Biochemist: The target is a prefoldin subunit from Saccharomycetales, the budding yeasts. The site spans helices and neighbouring strands, and the binder is a nanobody.

The target sequence: MSEAEKQQAQEQKAQQLQAQYNNYQEALTELQSQLSTITSQVSEHNIVDKTLAEIPPEKRNGRKCFKMIGGVLVEKTVDEVIKILDEEKKQLLQTREEVEKSFVSTKKEMEQWMTKNKVKIMRQ

The starting nanobody: ELQLVESGGGLVQAGGSLTVSCAASGRPISSYLMAWSRQAPGKERELVAGIDQRGATGYADTVKGRFTISRDNAKNTLYLQMNSLKPEDTAMYYCAARRSIDIVSVDLLAYWGQGTQVTVSG

A model of the two together, with the target as the first chain:
């Protein structure tokens, strides 16, 4: 292999390593963004649940809300909405747990890949 | 910070039409779920119509087919077009808003205007 061919191969590998590092960083950034969004949604569900639960029980059957279902605001009672919100919150918490696991797994994979390929992060 | 001011109320004959408006300032309404509610004398405040950030609408059964909620994000203004008005529609009409998950309730709305009176005679 000529010196020019060796230098070209090393440059191509460096580009491949940089691209893979960028892919890991983009994936981790996306997962963190998802976690931030889910955390905000859970916090809002907690506030709404508390507010609705403070309505006296005797008023809840007559008090109407609108709930977004399938792209339409649908009239529901307060009690119906509380049940829907509790289920939505359970699903959000399950999704958050799954995203947290994916973040940890992806970070571990990136660190192992960096060690195996002798990649070091130089910060300016 | 978000401030809401209603206008356009007045006296109208039964069967007539009226549009009320809600001018917003301080924040763009494009970030909010917006609603109209009303309160008749001696009654609790009730939801009339809602519109979310994507333009999805909902109406109380008592006004469905007669009232239309709309928003103009460029003018930062919410509208309620009321047709086929009945004496039972007589109330103070309030504009309200919330940043939110997909629920509209008078108990959850965070920003309120002062109201505009609509009186339907006949």
């Amino acid at each position: 292999m000529s010196e020019a061919e060796k230098q070209q191969a090393q440059e191509q590998k460096a580009q491949q390593l940089q691209a893979q590092y960028n892919n890991y960083q983009e994936a981790l950034t996306e997962l963190q963004s998802q976690l931030s969004t889910i955390t905000s949604q859970v916090s809002e569900h907690n506030i709404v649940d508390k507010t609705l639960a403070e309505i006296p029980p005797e008023k809840r059957n007559g008090r109407k809300c609108f709930k977004m279902i399938g792209g339409v605001l649908v009239e529901k009672t307060v009690d119906e909405v509380i049940k829907i919100l509790d289920e939505e919150k359970k699903q959000l918490l399950q999704t958050r747990e799954e995203v947290e696991k994916s973040f940890v797994s992806t970070k571990k994979e990136m660190e192992q890949w960096m060690t195996k390929n002798k990649v070091k992060i130089m910060r300016q | 910070e978000l401030q809401l001011v209603e206008s356009g109320g007045g006296l109208v004959q039964a069967g007539g039409s009226l549009t009320v408006s809600c001018a917003a300032s301080g924040r763009p309404i494009s970030s909010y779920l917006m609603a109209w509610s009303r309160q008749a004398p001696g009654k609790e405040r009730e939801l009339v119509a809602g519109i979310d950030q994507r333009g999805a609408t909902g109406y109380a059964d008592t006004v469905k087919g007669r009232f239309t909620i709309s928003r103009d994000n460029a003018k930062n203004t919410l509208y309620l077009q009321m047709n086929s008005l009945k004496p039972e529609d007589t109330a103070m009409y309030y504009c309200a808003a919330r940043r939110s998950i997909d629920i509209v309730s008078v108990d959850l709305l965070a920003y309120w205007g002062q109201g505009t009176q609509v009186t339907v005679s006949g």

Structural biologist: Every structure and binding outcome here comes from a prediction model, not from measurement. Numbering runs sequentially along each chain, without an antibody scheme.

Biochemist: What does threonine in place of Asp52 do, in the binder's CDR2?

Structural biologist: Computed binding goes up, and this design becomes the running best. The aspartate rests against target Met68, while threonine touches both Met68 and Leu73. A small, uncharged side chain probably suits these greasy neighbours better than a carboxylate.

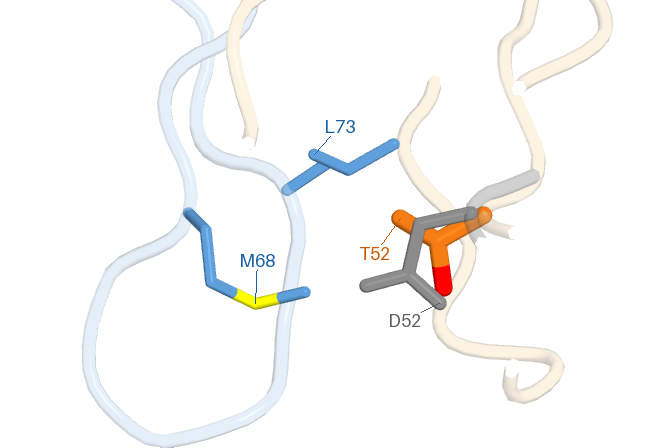
Threonine (orange) in place of binder Asp52 (gray), with target Met68 and Leu73 in blue. Each close-up shows one of several predicted models, with close polar atoms joined by dashes; some don't hold up in repeat predictions, and the text doesn't count them.

Biochemist: And glutamate in place of Ile103, in CDR3?

Structural biologist: A large predicted loss, so isoleucine stays. It lies against target Lys67, Val81 and Leu85, whereas the glutamate design cannot be placed reliably on the target. The likely cost is burying a charge on a mostly hydrophobic surface.

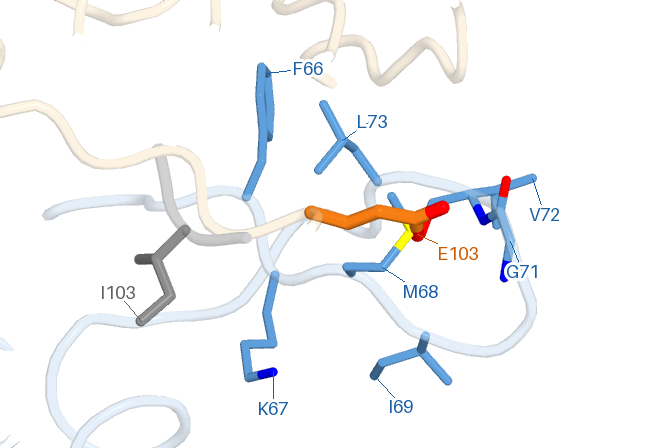
Glutamate in place of binder Ile103, overlaid on the earlier pose, near target Phe66, Lys67, Met68 and Leu73.

Biochemist: What about leucine in place of Val104, next along the loop?

Structural biologist: That is predicted to be helpful, and it joins Thr52 in the running best. Both residues contact target Phe66 and form a backbone-to-backbone hydrogen bond with it, though leucine gives up target Leu73. Nearby, binder Ile101 and Ile103 gain contact with target Val48, and binder Val106 with target Arg63, while Ile103 leaves target Lys67 and Leu85. The benefit may come from how the whole loop settles.

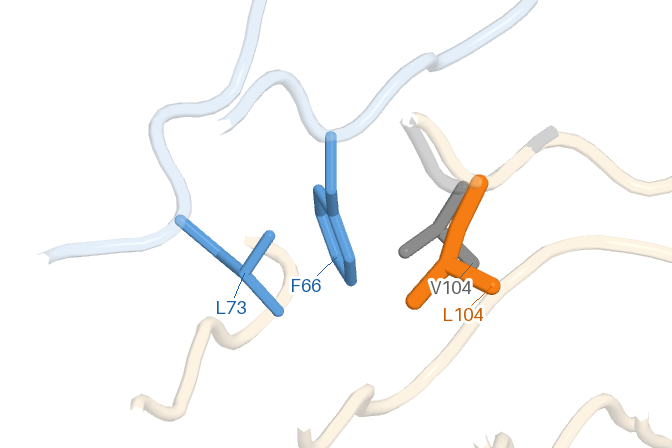
Leucine in place of binder Val104, with target Phe66 and Leu73.

Biochemist: How does leucine in place of Asp102 fare, also in CDR3?

Structural biologist: Computed binding goes down, and the running best is unchanged. The aspartate touches target Met68, and their backbones share a hydrogen bond. Leucine instead meets target Glu44, His45, Val48 and Leu85 on the helices, while binder Ile101 loses His45 and Val48. Binder Ile103 gains contacts too, but the new packing may not repay the lost bond and the displaced neighbour.

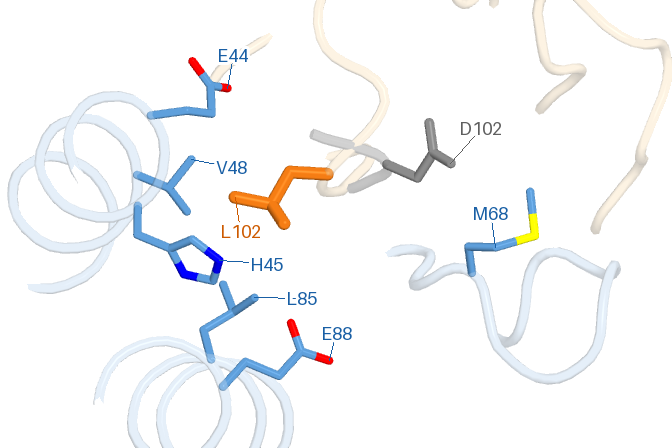
Leucine in place of binder Asp102, with target Glu44, His45, Val48, Met68 and Leu85.

Biochemist: What happens with isoleucine in place of Asp107, further along CDR3?

Structural biologist: It is expected to reduce affinity sharply, so aspartate is kept. Asp107 sits against target Ile55 and forms a salt bridge with target Arg63. Isoleucine cannot pair with that charge, which may be why no dependable complex emerges.

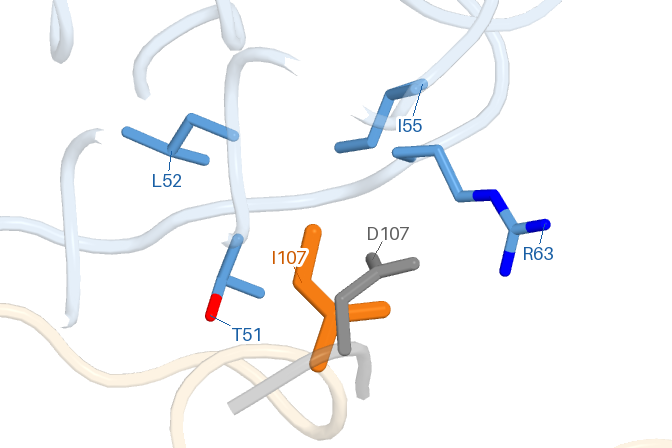
Isoleucine in place of binder Asp107, with target Thr51, Leu52, Ile55 and Arg63.

Biochemist: Suppose three CDR3 mutations come together: leucine in place of Asp102, valine in place of Ile103 and valine in place of Leu104?

Structural biologist: A predicted gain, and all three enter the running best. Leu102 again trades target Met68 for Glu44, His45, Val48 and Leu85. Val103 keeps target Val48 and Val81 and adds Cys65 and Leu85. Val104 holds the backbone bond to target Phe66 and regains Leu73. Binder Arg98 gains a salt bridge to target Glu44, although binder Ala56 and Ile101 lose contacts.

Leu102 alone is unfavorable, and leucine beats valine at 104 in the earlier setting, so these positions may depend on one another. No single mutation can take the credit.

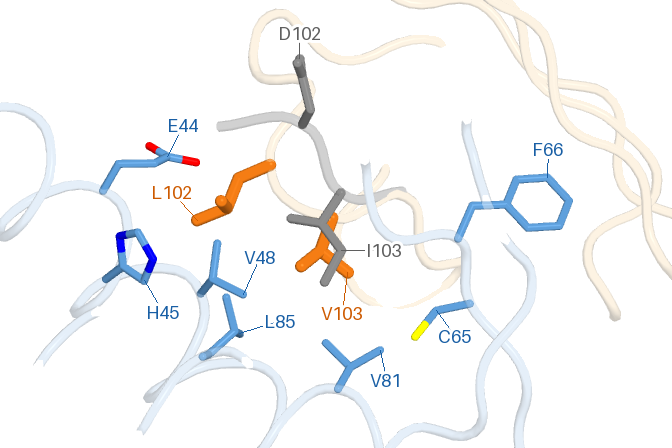
Valine in place of binder Ile103 and leucine in place of Asp102, with target Glu44, His45, Val48, Cys65, Val81 and Leu85.

Biochemist: And tyrosine in place of Val104?

Structural biologist: That design is less likely to bind, by the model, so valine remains. Tyrosine keeps the backbone bond and the contacts with target Phe66 and Leu73. However, binder Arg98 loses its bridge to target Glu44, and binder Val103 leaves target Val48. The bulky ring perhaps shifts the loop.

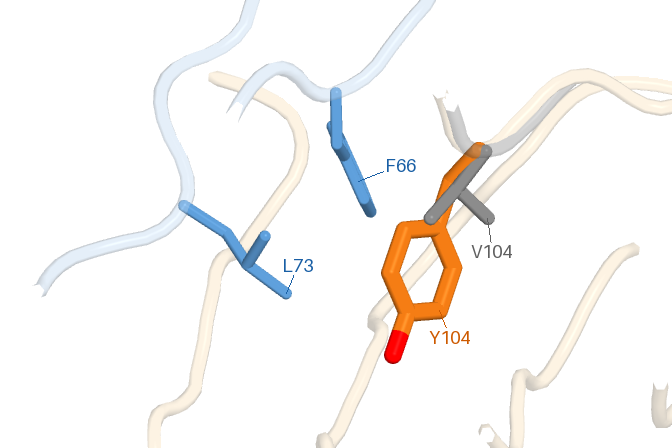
Tyrosine in place of binder Val104, with target Phe66 and Leu73.

Biochemist: Back in CDR2, what of isoleucine in place of Gly58?

Structural biologist: Computed binding is about level, and the running best keeps glycine. Isoleucine presses against target Phe66 and Leu73, which glycine only grazes. Yet binder Thr52 loses Leu73 and binder Leu47 loses target Cys65, while binder Asp61 swaps a hydrogen bond to target Glu75 for a salt bridge with target Lys64. The gains and losses seem to cancel.

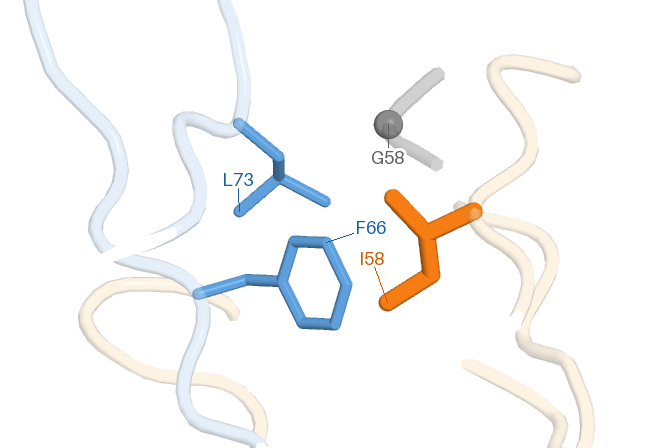
Isoleucine in place of binder Gly58, with target Phe66 and Leu73.

Biochemist: What does arginine in place of Thr52 do in that loop?

Structural biologist: It is predicted to be very harmful, and threonine stays. Arginine reaches target Met68 as well as the Leu73 that threonine touches, but binder Ser100 loses its hydrogen bond to target Glu44. As with aspartate, charge probably sits poorly on this hydrophobic patch, and arginine adds bulk besides.

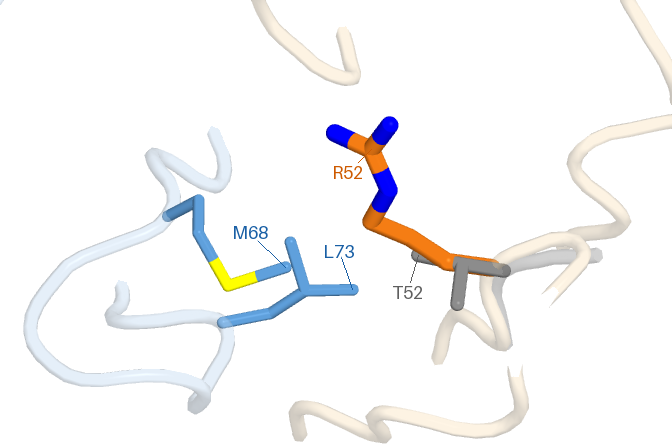
Arginine in place of binder Thr52, with target Met68 and Leu73.

Biochemist: How about methionine in place of Asp107, in CDR3?

Structural biologist: Computed binding drops steeply, so the running best stands. The model finds no convincing arrangement for the pair. Both flexible methionine and branched isoleucine fall short here, suggesting that the charge pairing with target Arg63 matters more than hydrophobic contact with target Ile55.

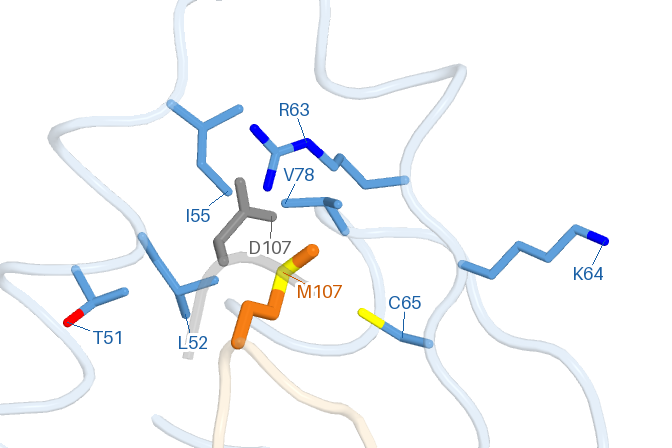
Methionine in place of binder Asp107, with target Thr51, Leu52, Ile55 and Arg63.

Biochemist: In CDR1, what comes of phenylalanine in place of Leu33?

Structural biologist: A predicted loss, so leucine is retained. The ring settles against target Leu73, which leucine hardly reaches, and binder Val103 and Ser105 pick up contacts. But binder Leu102 loses target Val48, and binder Val104 no longer packs against target Phe66. Extra bulk at the edge may disturb more valuable central contacts.

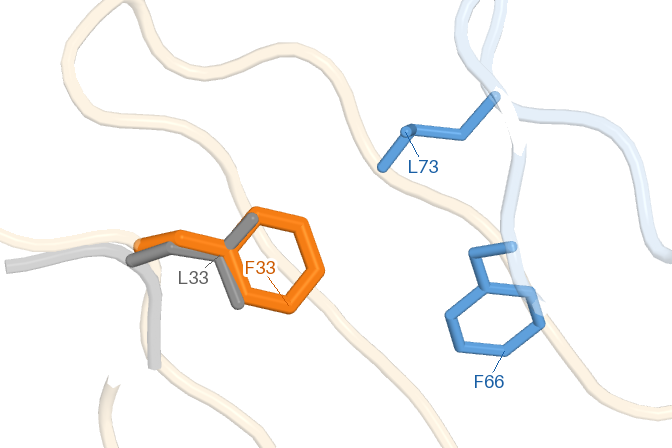
Phenylalanine in place of binder Leu33, with target Phe66 and Leu73.

Biochemist: And across CDR1 and CDR2, tyrosine in place of Leu33, leucine in place of Ile51 and valine in place of Thr52?

Structural biologist: Together they are expected to reduce affinity, and none is carried forward. Tyr33 makes no lasting contact with the target, position 51 still only skims target Leu73, and Val52 touches target Met68 along with Leu73. Binder Arg98 loses its bridge to target Glu44. The contacts do not reveal which mutation is responsible.

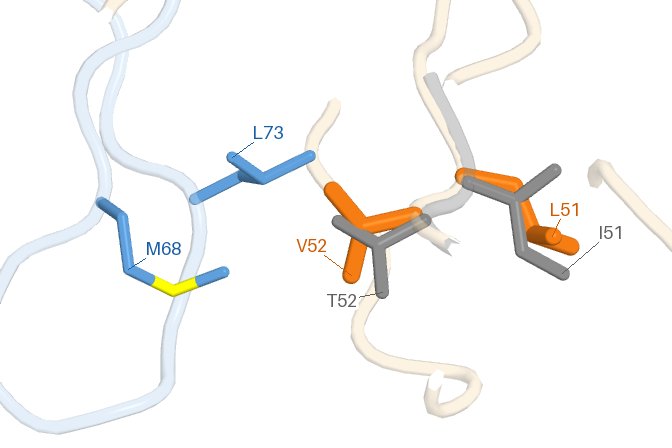
Valine in place of binder Thr52 and leucine in place of Ile51, with target Met68 and Leu73.

Biochemist: What about tyrosine in place of Ser100, in CDR3?

Structural biologist: Computed binding falls, and serine stays. Serine forms a hydrogen bond with target Glu44, whereas tyrosine merely leans on that residue. A well-placed small hydroxyl plausibly serves an acidic partner better than a large ring.

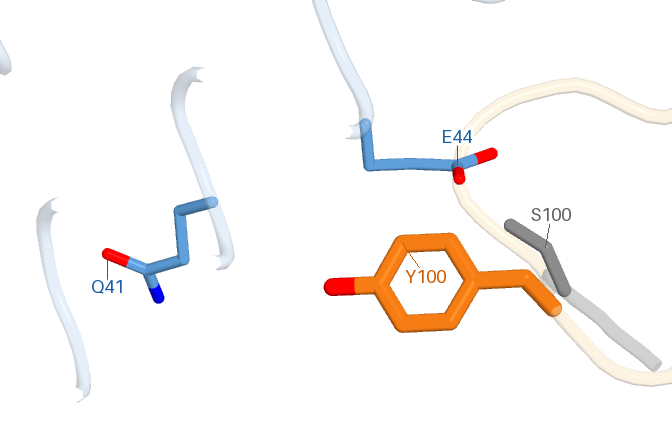
Tyrosine in place of binder Ser100, with target Gln41 and Glu44.

Biochemist: How does CDR3 take lysine in place of Arg98, threonine in place of Val103 and glutamine in place of Val104?

Structural biologist: The design is far less likely to bind, by the model, and the running best holds. Beforehand, Arg98 pairs with target Glu44, and the valines cover hydrophobic target residues including Val48, Phe66 and Val81. Afterwards there is no trustworthy placement to inspect. Making both valine positions polar could be costly, but the lysine's effect cannot be separated out.

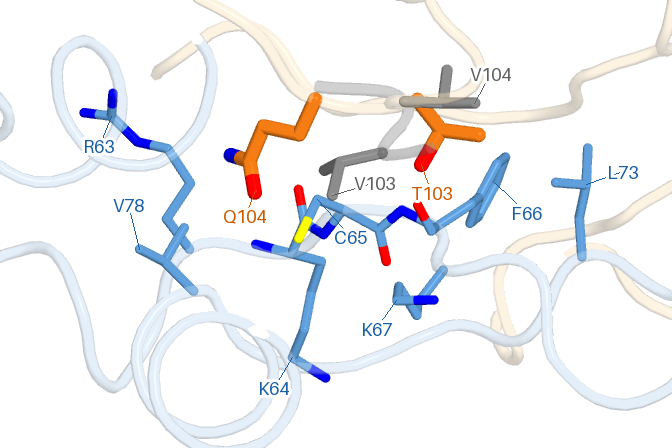
Threonine in place of binder Val103 and glutamine in place of Val104, overlaid on the earlier pose, near target Cys65, Phe66, Lys67 and Leu73.

Biochemist: And in the same loop, serine in place of Leu102, tryptophan in place of Val104 and serine in place of Leu108?

Structural biologist: The predicted loss is large, and the mutations are dropped. In the running best, both leucines lie on the target's helices, sharing Val48, while Val104 covers target Phe66 and Leu73. The variant's position on the target is too uncertain to read. The serines remove hydrophobic surface and tryptophan may crowd the strands, so any of the three could contribute.

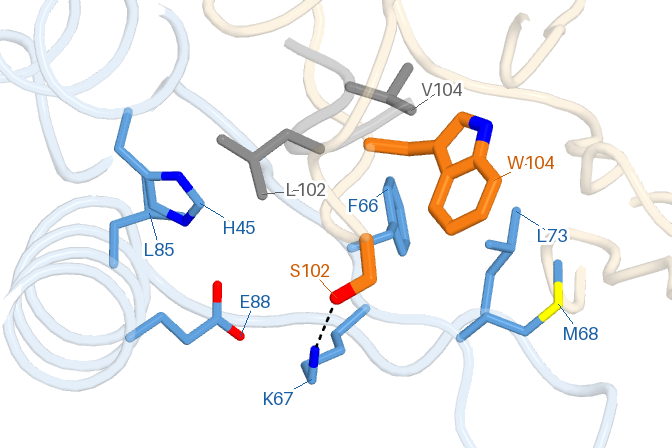
Serine in place of binder Leu102 and tryptophan in place of Val104, with target His45, Phe66, Met68, Leu73 and Leu85.

Biochemist: Which design ranks highest overall?

Structural biologist: The one with threonine in place of Asp52, leucine in place of Asp102 and valine in place of Ile103. Its computed binding is far above that of the start, and its interface is predicted with moderate confidence.

Its sequence: ELQLVESGGGLVQAGGSLTVSCAASGRPISSYLMAWSRQAPGKERELVAGITQRGATGYADTVKGRFTISRDNAKNTLYLQMNSLKPEDTAMYYCAARRSILVVSVDLLAYWGQGTQVTVSG

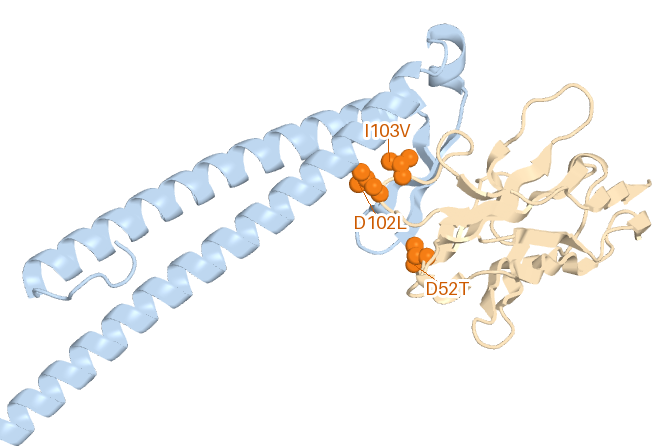
The whole final complex, with the target pale blue, the binder pale orange and side chains that differ from the start as orange spheres.

Biochemist: So what does this target want from a binder?

Structural biologist: The predictions favor a CDR3 with a hydrophobic centre. Binder Leu102, Val103 and Leu108 gather around target Val48, with Leu102 favored only alongside valines at 103 and 104. Binder position 104 suits valine or leucine, depending on its neighbours, with its backbone bonded to target Phe66.

Polar contacts flank that centre. Binder Asp107 pairs with target Arg63, and binder Ser100 and Arg98 engage target Glu44. In CDR2, small, neutral threonine is preferred at 52, beside target Leu73. From the framework, the binder's own Glu44 pairs with target Lys59 and Arg63, and its Leu47 meets target Cys65 and Phe66, though neither position is varied.

The predictions disfavor charge at binder positions 52 and 103, hydrophobic replacements for Asp107, and aromatic rings at 33, 100 and 104. They also suggest weighing each new contact against those it displaces.